Reshaping a minibinder against a cyanobacterial restriction endonuclease

The target was a restriction endonuclease from Cyanophyceae, or possibly one domain of this DNA-cutting enzyme. Its site combined helical surface with neighbouring loops.

Target sequence: MNFKEAISATHLLKDAYRNGLQALGNYSNKVRPSDTKKCEGSVDIDAAVRGIYPNASRWDYVIGYDGTKYFIEVHSAETSEVTTVLKKFRWLKDFLVTDAPELNKQQKKRFYWISSGGNNILRGSPQARQLAQSGITLDRQLNL

Starting binder, 84 residues: HHHHHYSKKMREKIKDYDEYRHKRYKEAIKEALIELGLEKLINDEKVYEKYYKALLKSGNKLRLLKYIILVLYENPEKEEVDFQ

The binder's first helix lay against target His11, Leu12, Gly51, Ile52, Tyr53, Val97, Asp99 and Pro101, while a loop and the start of its third helix met target Asp94 and Thr98. All structures and outcomes here were computed, and none was confirmed by experiment. Each step changed the best binder so far, called the working design, and was compared with it.

Step 1 combined p.Ile14Phe and p.Tyr20Arg in the first helix. Binder Ile14 had grazed target Ile52, and Tyr20 had rested against target His11. Given these changes, the binder was predicted to bind worse. It could not be placed reliably, so its new contacts were unknown. Phenylalanine may have been too bulky, or flexible arginine a poor substitute for a ring.

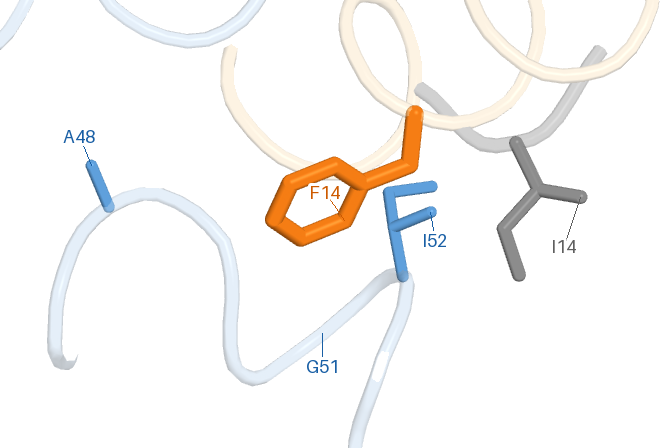
Binder p.Ile14Phe near target Ala48, Gly51 and Ile52, with the old side chain gray, the new one orange and target residues blue. Throughout, dashed lines are the polar contacts of just the one model drawn; the text counts only contacts that most of the models share.

Step 2 made p.Met10Phe, p.Tyr20Gln and p.Arg24Met, all in the first helix. Met10 had covered target Gly51, Tyr20 had met target His11, and Arg24 had hydrogen bonded to the backbone of target Val97 while leaning on Pro101. For this variant, predicted affinity declined, and its position was uncertain. Methionine cannot replace arginine's hydrogen bond, but any of the changes could have been responsible.

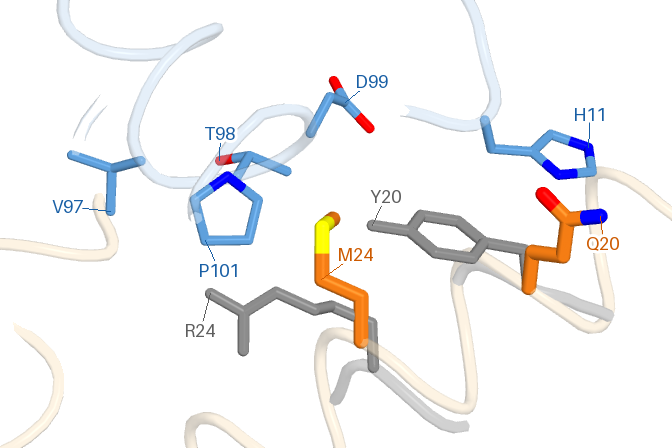
Binder p.Arg24Met and p.Tyr20Gln, laid onto the earlier pose, with target His11, Val97, Thr98, Asp99 and Pro101.

Step 3 paired p.Tyr20His with p.Lys61Asp. Tyr20 had contacted target His11, and loop residue Lys61 had formed a salt bridge with target Asp94. Modelled binding deteriorated, and no dependable arrangement emerged. Aspartate facing aspartate would be expected to repel, though the smaller ring at position 20 may also have mattered.

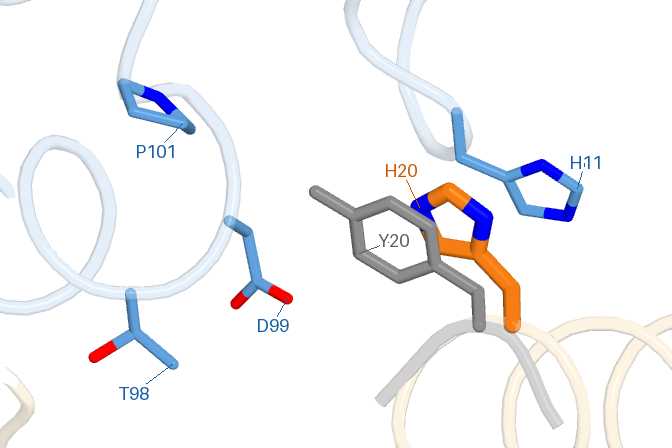
Binder p.Tyr20His near target His11, Thr98, Asp99 and Pro101.

Step 4 introduced p.Asn60Asp in the loop and p.Arg63Gln in the third helix. Asn60 had brushed target Thr98, and Arg63 had formed a salt bridge with target Asp94. With this pair, the binder was expected to bind worse. Its placement was unresolved. Both changes made the binder more negative near an acidic patch, a plausible shared cause.

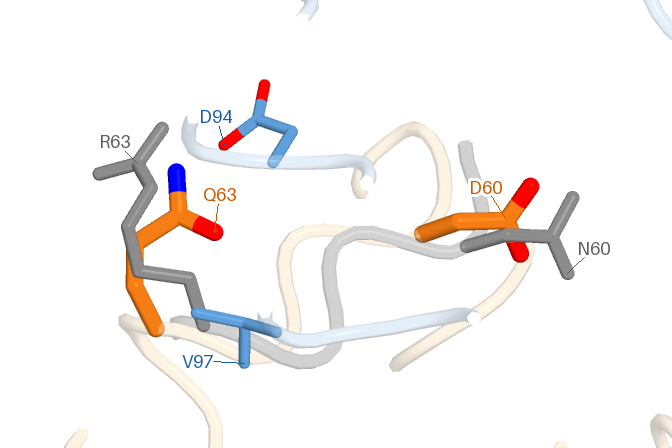
Binder p.Arg63Gln and p.Asn60Asp, laid onto the earlier pose, with target Asp94 and Val97.

Step 5 made p.Asp16Tyr, p.Tyr17Phe and p.Tyr20Gly in the first helix. Asp16 had skimmed target His11, and Tyr20 had lain against it. Tyr17 had nestled against target Leu12, Ile52 and Asp99, hydrogen bonding to Tyr53 and Asp99. The variant's computed affinity declined, with no trustworthy model of the complex. Possible causes included the missing hydroxyl, added bulk at position 16, and glycine, which removes a side chain and tends to loosen helices.

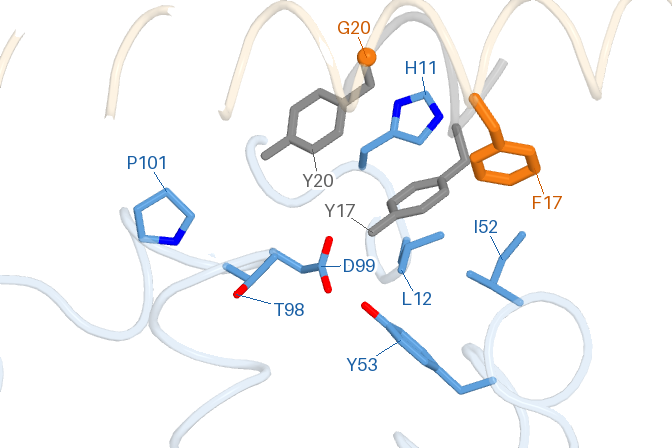
Binder p.Tyr17Phe and p.Tyr20Gly, laid onto the earlier pose, with target residues including His11, Leu12, Ile52, Tyr53 and Asp99.

Step 6 combined p.Asp16Asn, p.Arg24Met and p.Leu62Thr. Asp16 had lightly touched target His11, Arg24 had engaged target Val97 and Pro101, and third-helix Leu62 had sat against target Thr98. Predicted binding deteriorated, and the binder's location was unclear. Losing arginine's hydrogen bond or leucine's nonpolar surface could explain this, but neither loss was isolated. The starting binder remained the working design.

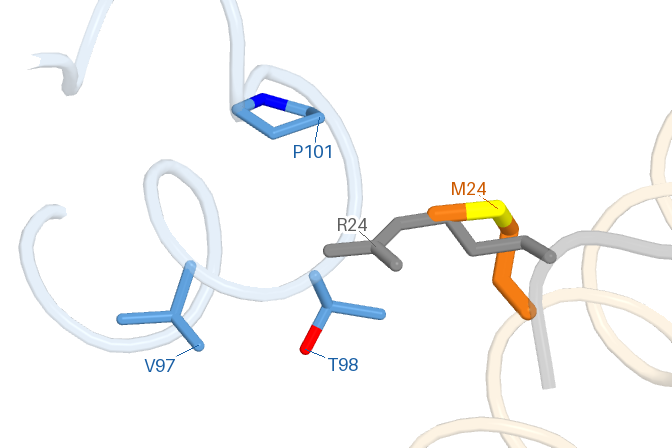
Binder p.Arg24Met near target Val97, Thr98 and Pro101.

Step 7 made p.Tyr20Trp alone, replacing the ring that had rested on target His11. Given tryptophan, the binder was predicted to bind better. Trp20 kept the His11 contact and also reached target Asp99. Its larger indole probably spanned a gap that tyrosine could not. This became the working design.

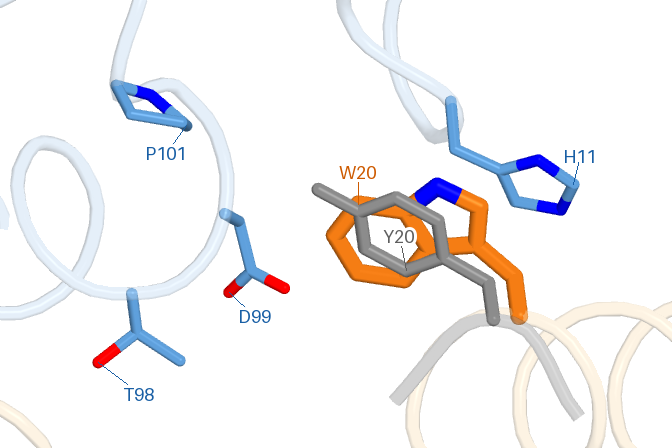
Binder p.Tyr20Trp near target His11, Thr98, Asp99 and Pro101.

Step 8 paired p.Asp16Ser with p.Asp18Glu in the first helix. In the working design, Asp16 had hydrogen bonded to target His11, while Asp18 had no consistent target contact. For this variant, predicted affinity improved. Ser16 kept the hydrogen bond and Glu18 stayed clear of the target, so the contacts did not explain the gain. Less negative charge near the site, or glutamate's greater helix preference, might have helped. Both changes were carried forward.

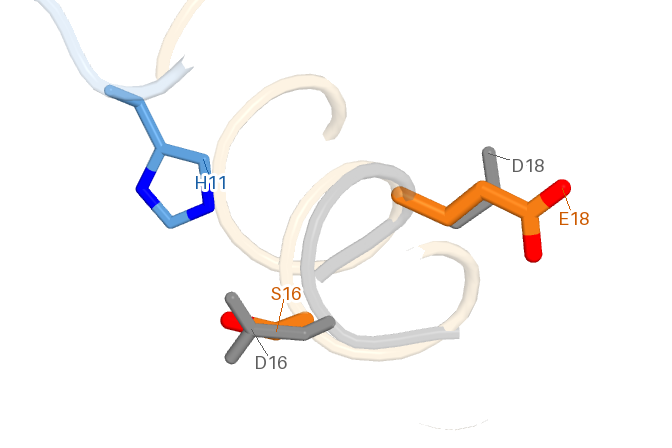
Binder p.Asp16Ser and p.Asp18Glu with target His11.

Step 9 made p.Trp20Tyr, restoring the original residue where tryptophan had touched target His11 and Asp99. Modelled binding deteriorated sharply. Tyr20 met only His11, which supported the idea that reaching Asp99 mattered. Trp20 stayed.

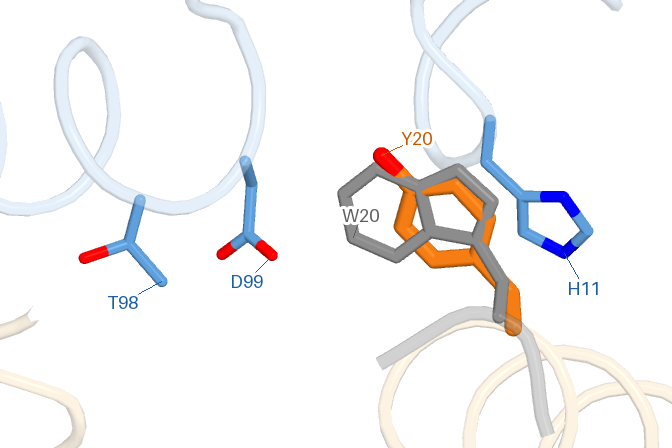
Binder p.Trp20Tyr near target His11, Thr98 and Asp99.

Step 10 tried p.Trp20His at the same contact with target His11 and Asp99. With histidine, the binder was expected to bind far worse. No reliable placement was found. A small, polar ring presumably offered too little surface, so being aromatic did not seem sufficient here.

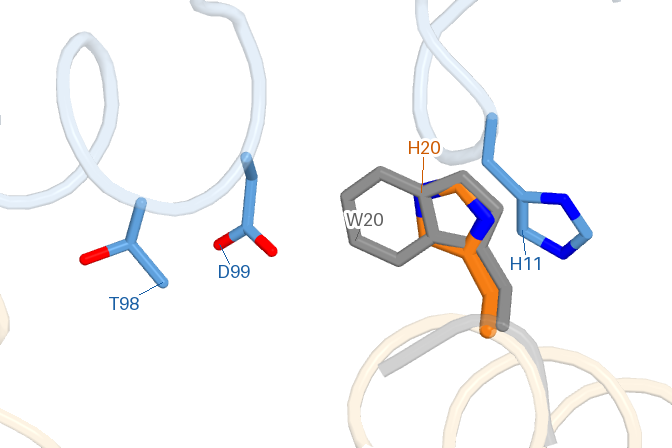
Binder p.Trp20His near target His11, Thr98 and Asp99.

Step 11 combined p.Met10Leu with p.Ile42Leu. Met10 had covered target Gly51, and Ile42, in a loop, had no lasting target contact. The variant's computed affinity held about steady. Leu10 still covered Gly51, and Leu42 remained off the interface. Glycine leaves a flat patch on a helix, which either nonpolar side chain could apparently cover. Neither change was kept.

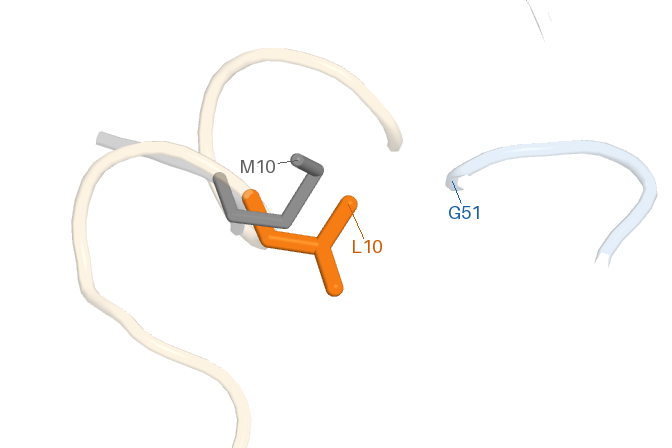
Binder p.Met10Leu beside target Gly51.

Step 12 joined p.Trp20Tyr to p.Arg63Tyr. Trp20 had contacted target His11 and Asp99, and Arg63 had paired with target Asp94. Predicted binding deteriorated greatly. Tyr20 lost Asp99 again, and Tyr63 merely grazed target Asp94 and Val97, without a salt bridge. Since p.Trp20Tyr had already caused a large drop alone, any cost from position 63 could not be separated.

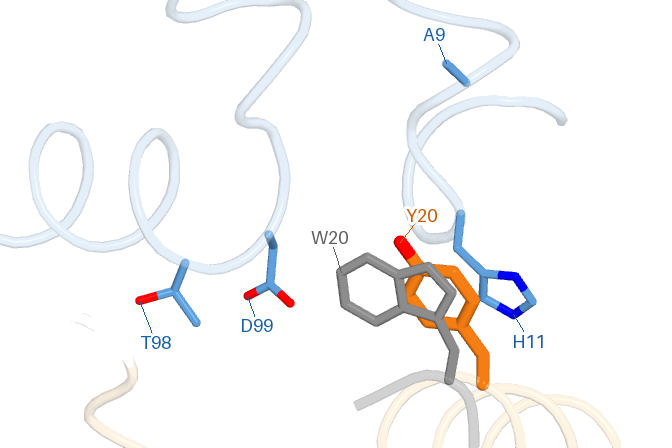
Binder p.Trp20Tyr near target Ala9, His11, Thr98 and Asp99.

Step 13 made p.His4Lys in a loop, p.Lys26Arg in the first helix and p.Ser58Ala in the second. None of the old residues had touched the target consistently. Given these changes, the binder was predicted to bind far better. The new residues made no regular contact either, although binder Lys61 now settled against target Asp94. The effect was presumably indirect: alanine might have steadied the helix leading into that loop, or added positive charge might have suited the acidic site. No single change could be credited, and all three entered the working design.

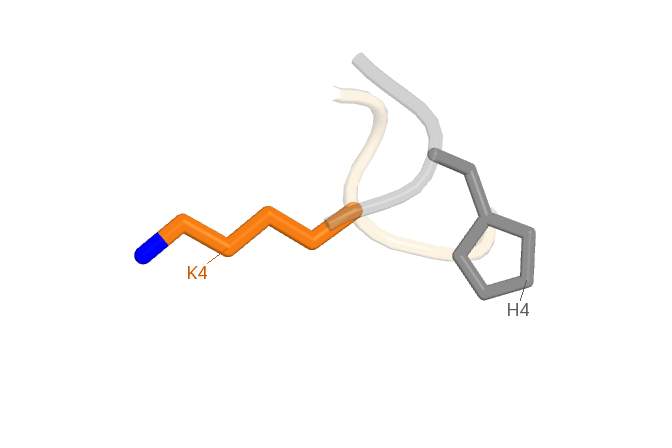
Binder p.His4Lys, with the old binder laid onto the new pose and no target residue close enough to draw.

Step 14 made p.Asn60Lys in the loop, where Asn60 now had a backbone hydrogen bond with target Thr98. For this variant, predicted affinity declined steeply. Lys60 only brushed Thr98, and binder Leu62 also lost its backbone hydrogen bond to that residue. Asparagine readily adopts unusual backbone angles and may have held the loop in shape. Extra positive charge was evidently not helpful everywhere.

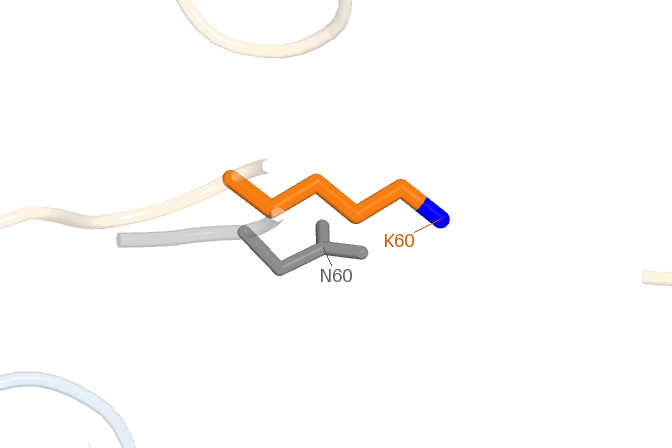
Binder p.Asn60Lys, with no target residue close enough to draw.

Step 15 made p.Tyr17Phe alone. Tyr17 had fitted against target His11, Leu12, Ile52 and Asp99 while hydrogen bonding to Tyr53 and Asp99. Modelled binding deteriorated markedly. Phe17 preserved the ring contacts but lost the hydrogen bonds. Because these residues differ only by a hydroxyl, that group's polar pairing was very likely what mattered.

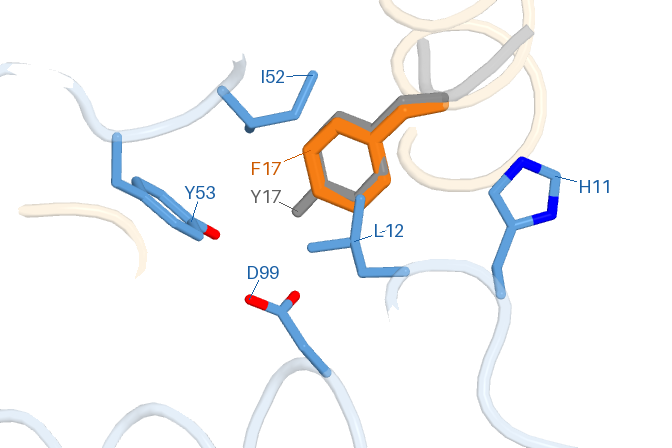
Binder p.Tyr17Phe among target His11, Leu12, Ile52, Tyr53 and Asp99.

Step 16 paired p.Ser16Phe with p.Leu62Met. Ser16 had hydrogen bonded to target His11, and Leu62 had pressed against target Thr98 and made a backbone hydrogen bond with it. With this pair, the binder was expected to bind far worse, and it could not be positioned with confidence. Phenylalanine lacks serine's hydroxyl and may have crowded His11, while flexible methionine may have fitted Thr98 less snugly.

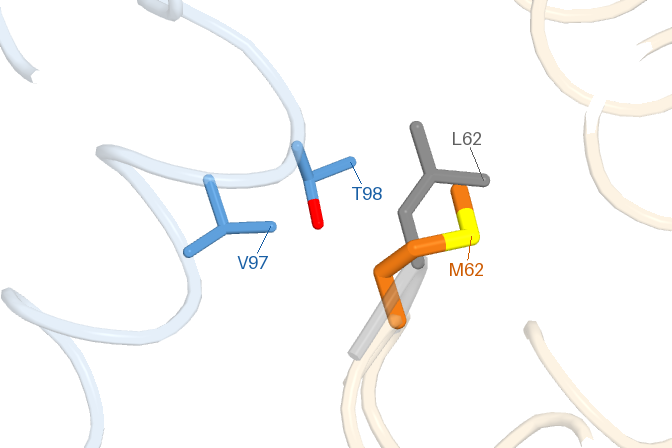
Binder p.Leu62Met near target Val97 and Thr98.

The best design overall came from step 13 and carried p.His4Lys, p.Asp16Ser, p.Asp18Glu, p.Tyr20Trp, p.Lys26Arg and p.Ser58Ala. It was predicted to bind far better than the start, with a confidently modelled interface.

Final binder: HHHKHYSKKMREKIKSYEEWRHKRYREAIKEALIELGLEKLINDEKVYEKYYKALLKAGNKLRLLKYIILVLYENPEKEEVDFQ

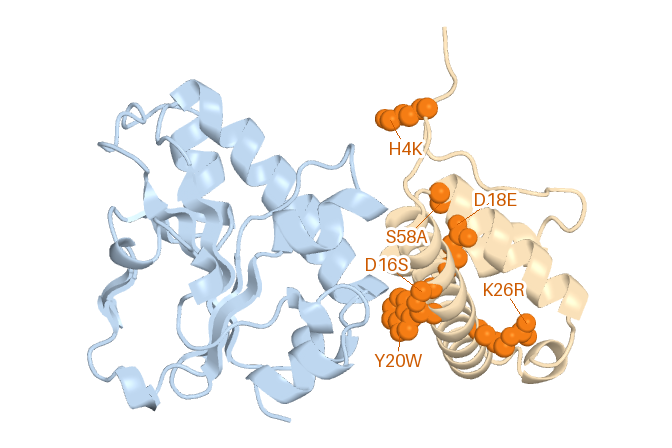
The final complex, with the target pale blue, the binder pale orange and side chains that differ from the start as orange spheres.

For this target, the predictions most clearly favored three binder residues. Position 17 wanted tyrosine, with its ring against target His11, Leu12 and Ile52 and its hydroxyl bonded to Tyr53 and Asp99. Position 20 wanted tryptophan, broad enough to span target His11 and Asp99. Position 60 favored asparagine, in a loop shaped so that the backbones of binder residues 60 and 62 could bond to target Thr98. Phenylalanine at 17, smaller rings at 20 and lysine at 60 were the clearest things to avoid.

With less certainty, since these changes came in groups, the predictions favored serine at 16 beside target His11, Arg24 bonding to the backbone of target Val97 and Thr98, Leu62 against Thr98, and positive side chains at 61 and 63 near Asp94. Methionine or leucine served at 10, and Ile14 lay against target Ile52. Variants with bulky rings at 10, 14 or 16, or new acids in the loop, were predicted to bind worse. Binder Lys13 bonded to the backbone of target Ala48 and Tyr25 touched Thr98, but neither was tested. Positions outside the interface also deserved attention, since a large predicted gain came from changes that made no steady contact with the target.